# Minibinder substitutions against YqfC

YqfC is a sporulation protein from Bacillota, and the sequence used here may represent one domain of it.

Target sequence: MPRVQNIKKQFARFMDLPSEAVMNTAEVRVVGHMEVTITNHRGLVEYTTTVVRVNSPQGTIVVSGKGLFIEYLSHDELKLGGKIAGIDLQ

Starting 70-residue minibinder: SPARKEPQAFELMNGSLLLMFGGWQALLAPDSDEPELIDNEAPPVTEEEFRAALAEFLEEAREYRAAKAQ

This is the structural model for those sequences.
Amino acid sequence: MPRVQNIKKQFARFMDLPSEAVMNTAEVRVVGHMEVTITNHRGLVEYTTTVVRVNSPQGTIVVSGKGLFIEYLSHDELKLGGKIAGIDLQ
Amino acid sequence: SPARKEPQAFELMNGSLLLMFGGWQALLAPDSDEPELIDNEAPPVTEEEFRAALAEFLEEAREYRAAKAQ
Repeated sequence: MPRVQNIKKQFARFMDLPSEAVMNTAEVRVVGHMEVTITNHRGLVEYTTTVVRVNSPQGTIVVSGKGLFIEYLSHDELKLGGKIAGIDLQ
Repeated sequence: SPARKEPQAFELMNGSLLLMFGGWQALLAPDSDEPELIDNEAPPVTEEEFRAALAEFLEEAREYRAAKAQ
């Protein structure tokens, strides 16, 4: 008999981050005009090749540029590549 | 360092759904069935492999959104 495989739905949600985030501060690291790393974020809000919007405990971090792409994304780390034009702390 | 070989899927806070597999990505806007493809020419996954993962992702996205609407 063929068996129906239940594919585990893994749409990770950022809203369920641990409460320890109250004690954490987001850190933004910029390497040249080509890479941005954000740690201790509170979730990815919006992602396009020209704008990436990320929540933090202190407010929204907006990365602008061209050819923006996510190199790595997890609960607590986001690494962006591309041509970085600006970083706005809102 | 070795690129990831497993697909990953995320829901953004604006309701978009994101697929990442190798150096390929697809973003599905909250009210759209048509994905936007984003890539950076990363070598470990071919377009054929990515499109197979994308097909599964789109089926999963449809079911996920239907379940959340209830």

The site combined a target loop around F11 and A12, a stretch from G43 to T49, and the hydrophobic residues F69, I70 and L73. All structures and binding effects came from computation rather than measurement. Substitutions always refer to the binder.

## Q25H

Binder Q25, in strand 3, packed against target Y47 and hydrogen-bonded to it and to the I70 backbone. Given Q25H, predicted binding rose, making this variant the running best. Histidine kept both bonds and added packing against target F69 and I70. Its flat ring probably suited this aromatic patch, outweighing the loss of backbone bonds to target A12.

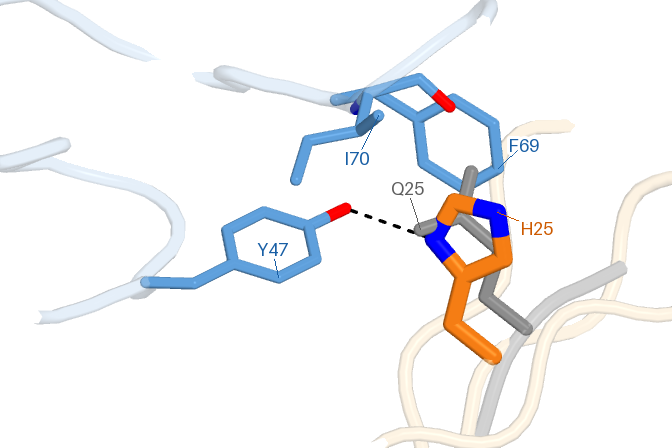
Q25H beside target Y47, F69 and I70, with the old side chain gray, the new one orange and target residues blue. The close-ups each come from a single predicted structure, whose polar contacts are dashed; a bond that most other predictions lack is treated as absent in the text.

## D39Y

Binder D39, in strand 4, only grazed target F69. The binder with D39Y was predicted to outbind the running best by a wide margin and replaced it. Tyrosine also made little contact, but the pose shifted and binder A9 and E11 regained their backbone bonds to target A12. Removing a charge beside a hydrophobic patch may have helped, although the local contacts did not explain the gain.

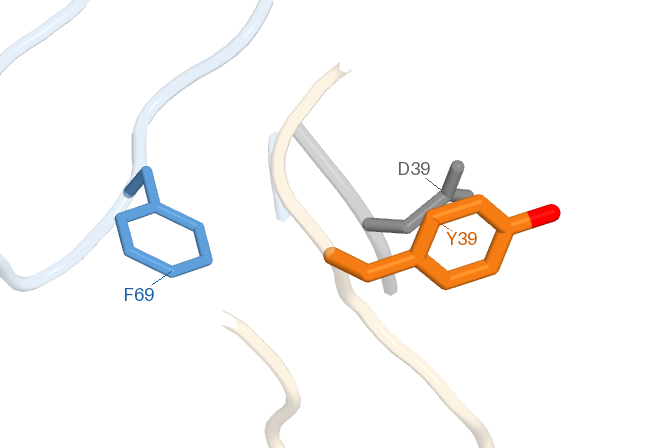
D39Y beside target F69.

## G23F

Binder G23, in a loop, brushed target F69. On substitution to phenylalanine, computed binding went down sharply. The ring packed against F69, but binder A9 and F10 lost their contacts with target A12. The loop may have needed glycine's backbone freedom.

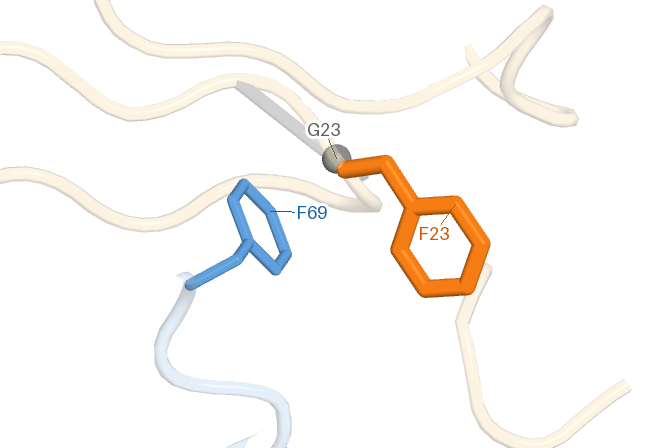
G23F beside target F69.

## E60Q

Binder E60, in the helix, rested against target K9. With E60Q, the modelled hold on the target was essentially unchanged, and E60 stayed. In a shifted pose, glutamine hydrogen-bonded to the backbone of target V4 and I7, while the bonds to A12 disappeared. These changes may have cancelled out.

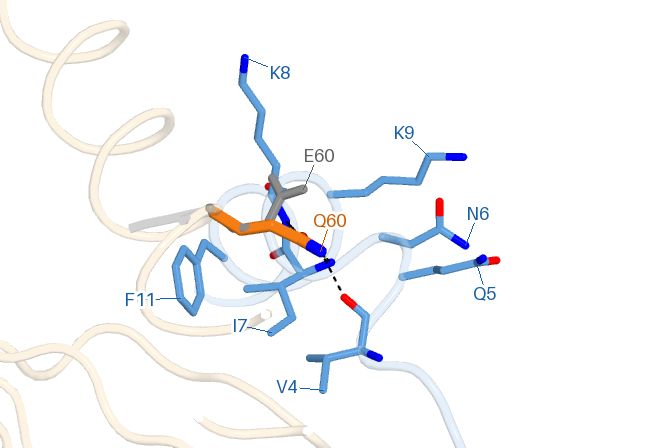
E60Q with target V4, I7, K9 and nearby residues.

## N40A

Binder N40, in a loop, lay against target F69. When N40A was applied, binding was expected to weaken greatly. Alanine still touched F69, but binder H25 lost its bond to target I70. Asparagine's polar amide may have supported the local geometry in a way a methyl group could not.

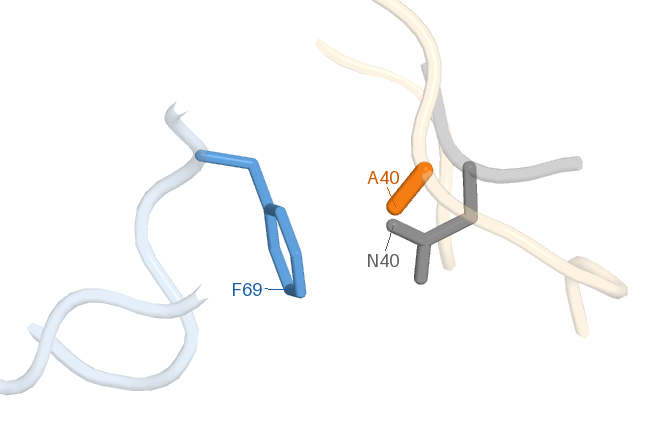
N40A beside target F69.

## N40Y

The same binder asparagine, next to target F69, was changed to tyrosine. In the prediction, N40Y appeared to compromise binding severely. No reliable pose emerged. Since both smaller and larger replacements failed, asparagine's particular shape or backbone preferences probably mattered.

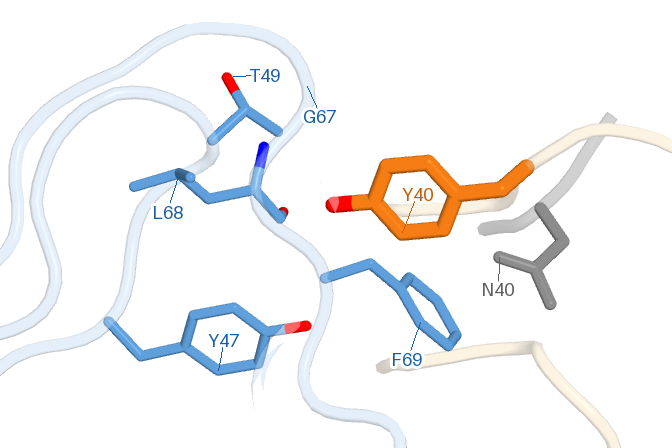
N40Y laid onto the earlier design's pose, near target Y47, T49 and F69.

## L12I+L19M+A61V

Binder L12 touched target L44, V45 and E46; binder L19 had no steady contact, and A61 grazed target F11. Given L12I+L19M+A61V, predicted binding dropped. The pose shifted and isoleucine reached only L44, while the other two positions gained nothing. Branching closer to the backbone may have fitted poorly at position 12, though that substitution was not isolated.

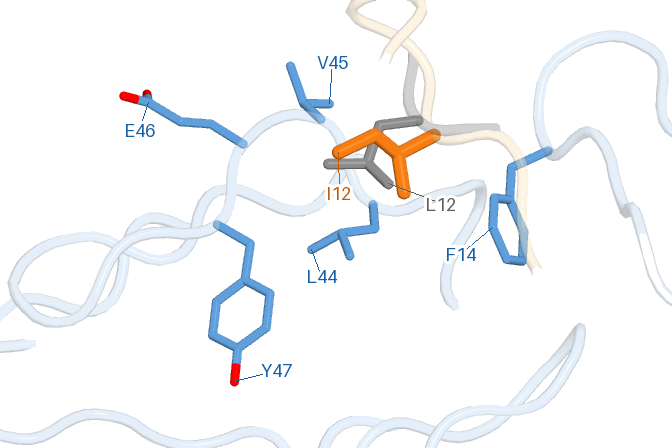
L12I near target L44, V45 and E46.

## I38F+Y39M+E60Y

Binder I38 contacted target Y47, T49 and F69, while binder Y39 brushed F69 and E60 met target K9. The binder with I38F+Y39M+E60Y was predicted to fall far short of the running best. F38 added target T48, M39 remained peripheral, and Y60 met target K8 and F11. The pose moved and the backbone bonds to target A12 vanished. Added bulk may have displaced the binder, but no single substitution could be blamed.

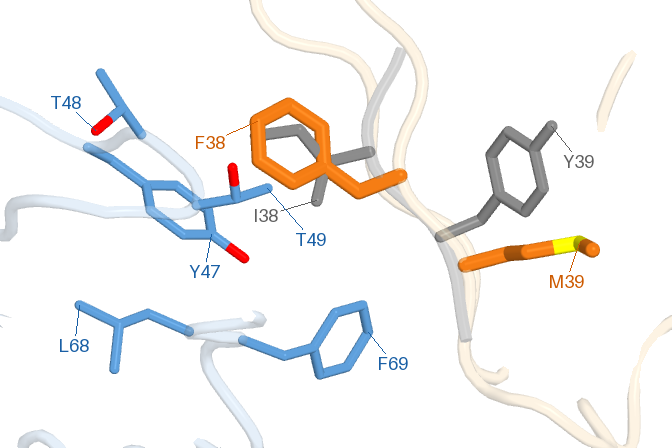
I38F+Y39M near target Y47, T48, T49 and F69.

## E11N+L17S+A61G

Binder E11 made a backbone bond with target A12 and a salt bridge with R13. Binder L17 packed against target F11, which A61 grazed. With E11N+L17S+A61G, computed binding went down. All three positions lost steady contact as the pose shifted. Smaller side chains plausibly stripped away the hydrophobic seat for F11, though E11N may also have contributed.

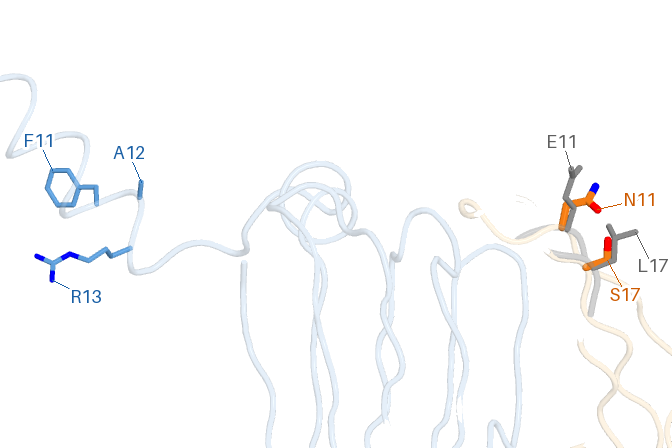
E11N+L17S near target F11, A12 and R13.

## L18W

Binder L18, in strand 2, sat against target Y47. With L18W, the modelled hold loosened drastically. The binder could not be placed with confidence, perhaps because tryptophan was too large for the space leucine had filled.

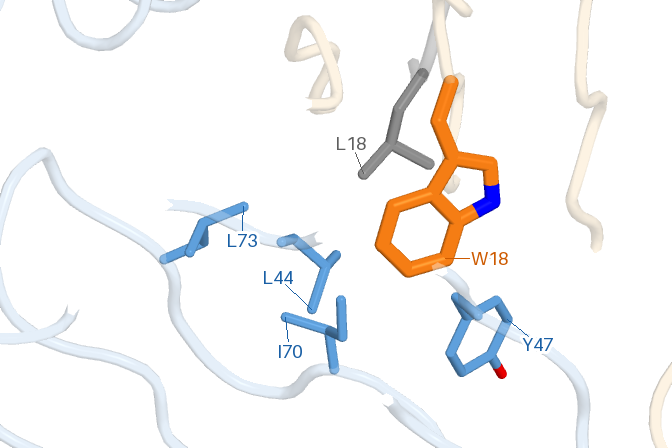
L18W near target L44, Y47, I70 and L73.

## F10W+W24R+D31G

Binder F10, in strand 1, touched target A12 and L73, whereas binder W24 and D31 had no steady contacts. When F10W+W24R+D31G was applied, binding was expected to strengthen, and all three substitutions entered the running best. W10 kept the old contacts and also reached target F14, S74 and H75. R24 grazed target F69, G31 stayed clear, and binder H25 lost its bond to target I70. The broader tryptophan ring was the likeliest contributor, but it was never tested alone.

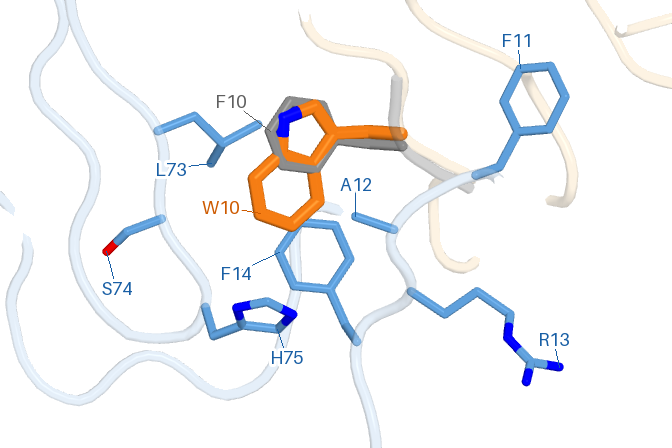
F10W near target A12, F14, L73, S74 and H75.

## M13I

Binder M13, in a loop, contacted target F14, G43, L44 and V45 and made a backbone bond with L44. In the prediction, M13I appeared neutral, so methionine stayed. Isoleucine kept everything except the F14 contact, suggesting that this contact was dispensable.

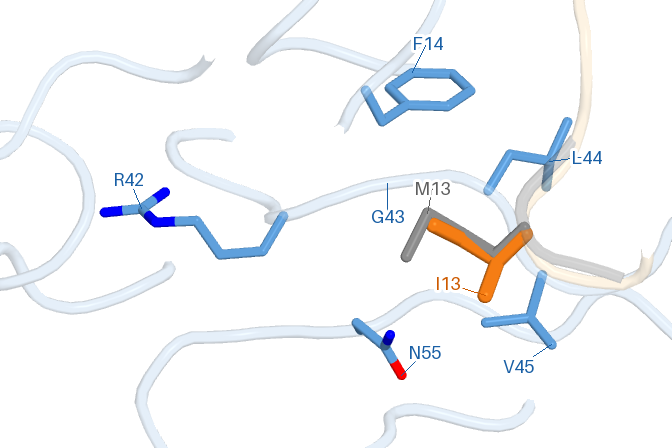
M13I near target F14, G43, L44 and V45.

## E11R

In the running best, binder E11 made a backbone bond with target A12. Given E11R, predicted binding dropped. Arginine formed a salt bridge with target D16, touched F14 and moved its backbone bond to M15. Binder W10 lost target A12 and F14, so the reversed charge may have drawn the target loop into a less favorable alignment.

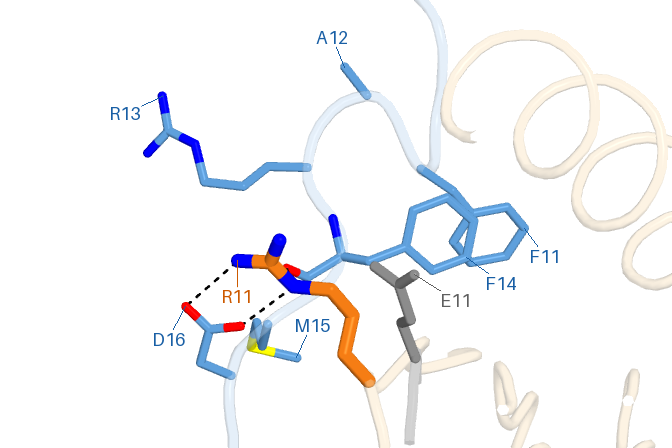
E11R beside target residues F11 through D16.

## W10F+M13P+N40S

Binder W10 spanned target A12, F14 and L73 through H75; binder M13 bonded to target L44, and N40 touched target F69. The binder with W10F+M13P+N40S was predicted to underperform the running best badly. No dependable pose remained. Proline lacks a backbone NH and could have disrupted pairing with L44, but shrinking W10 or replacing the sensitive N40 could also have mattered.

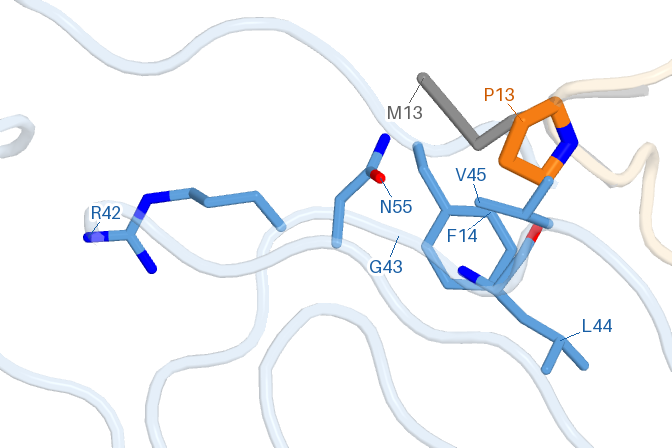
M13P laid onto the earlier design's pose, near target G43, L44 and V45.

## Y39F

Binder Y39 lay at the edge of target F69. With Y39F, computed binding stayed about level, and tyrosine was retained. Phenylalanine was equally peripheral, and binder P7 picked up target I7. The hydroxyl therefore seemed unnecessary.

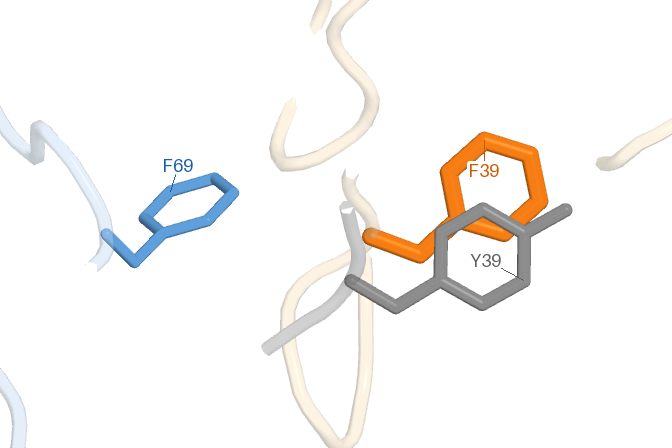
Y39F beside target F69.

## K5V+W10Y+N14M

Binder K5 had no steady contact, W10 covered the patch around target F14 and L73, and binder N14 packed against and hydrogen-bonded to target V45. With K5V+W10Y+N14M, the modelled hold loosened greatly. The pose was too uncertain to interpret. Methionine lacks asparagine's hydrogen-bonding amide and tyrosine covers less surface than tryptophan, so either could have contributed.

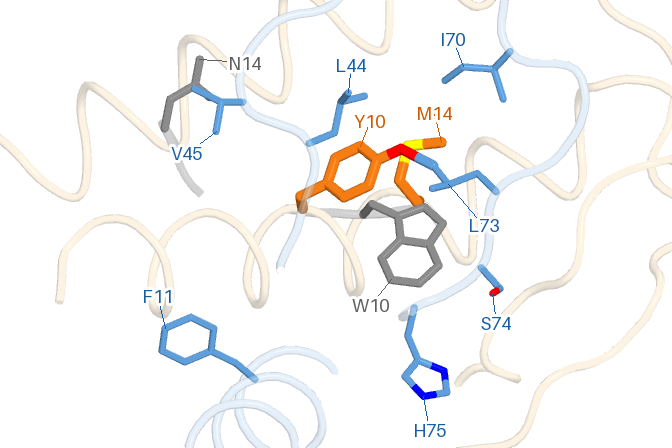
W10Y+N14M near target V45, L73, S74 and H75.

## Q25H+D39Y+F10W+W24R+D31G

The overall best design carried these five substitutions. It was predicted to bind far better than the start, with a confidently modelled interface.

Final sequence: SPARKEPQAWELMNGSLLLMFGGRHALLAPGSDEPELIYNEAPPVTEEEFRAALAEFLEEAREYRAAKAQ

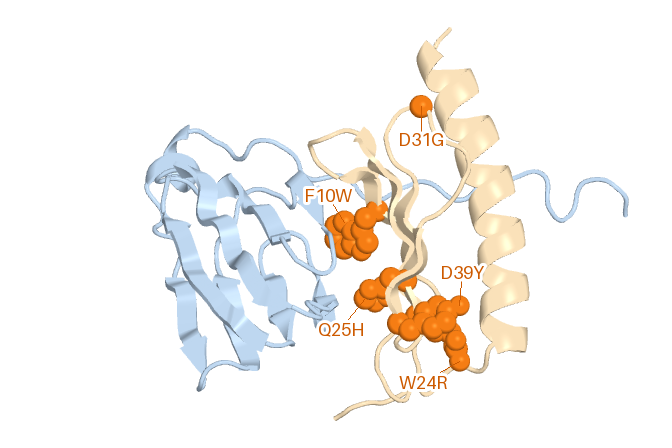
The final complex, with the target pale blue, the binder pale orange and side chains that differ from the start as orange spheres.

## What YqfC wanted from a binder

The predictions favored backbone pairing surrounded by hydrophobic packing. Binder A9 and E11 paired with target A12, while binder M13 and N14 paired with target L44 and V45. The preferred design had a broad tryptophan at position 10 and leucine at 12, with methionine or isoleucine acceptable at 13. Binder L17, F57, E60 and Y64 surrounded target F11.

Around target Y47 and F69, the predictions favored histidine at binder position 25, aliphatic side chains at 18 and 38 alongside L27, and either tyrosine or phenylalanine at 39. They also favored keeping binder G23 and N40.

Changes to avoid were tryptophan at 18 and arginine at 11. Evidence from combined substitutions also argued, less firmly, against proline at 13, a small polar residue at 17 and loss of the N14 amide. New contacts alone did not ensure better predicted binding, especially when established ones were given up.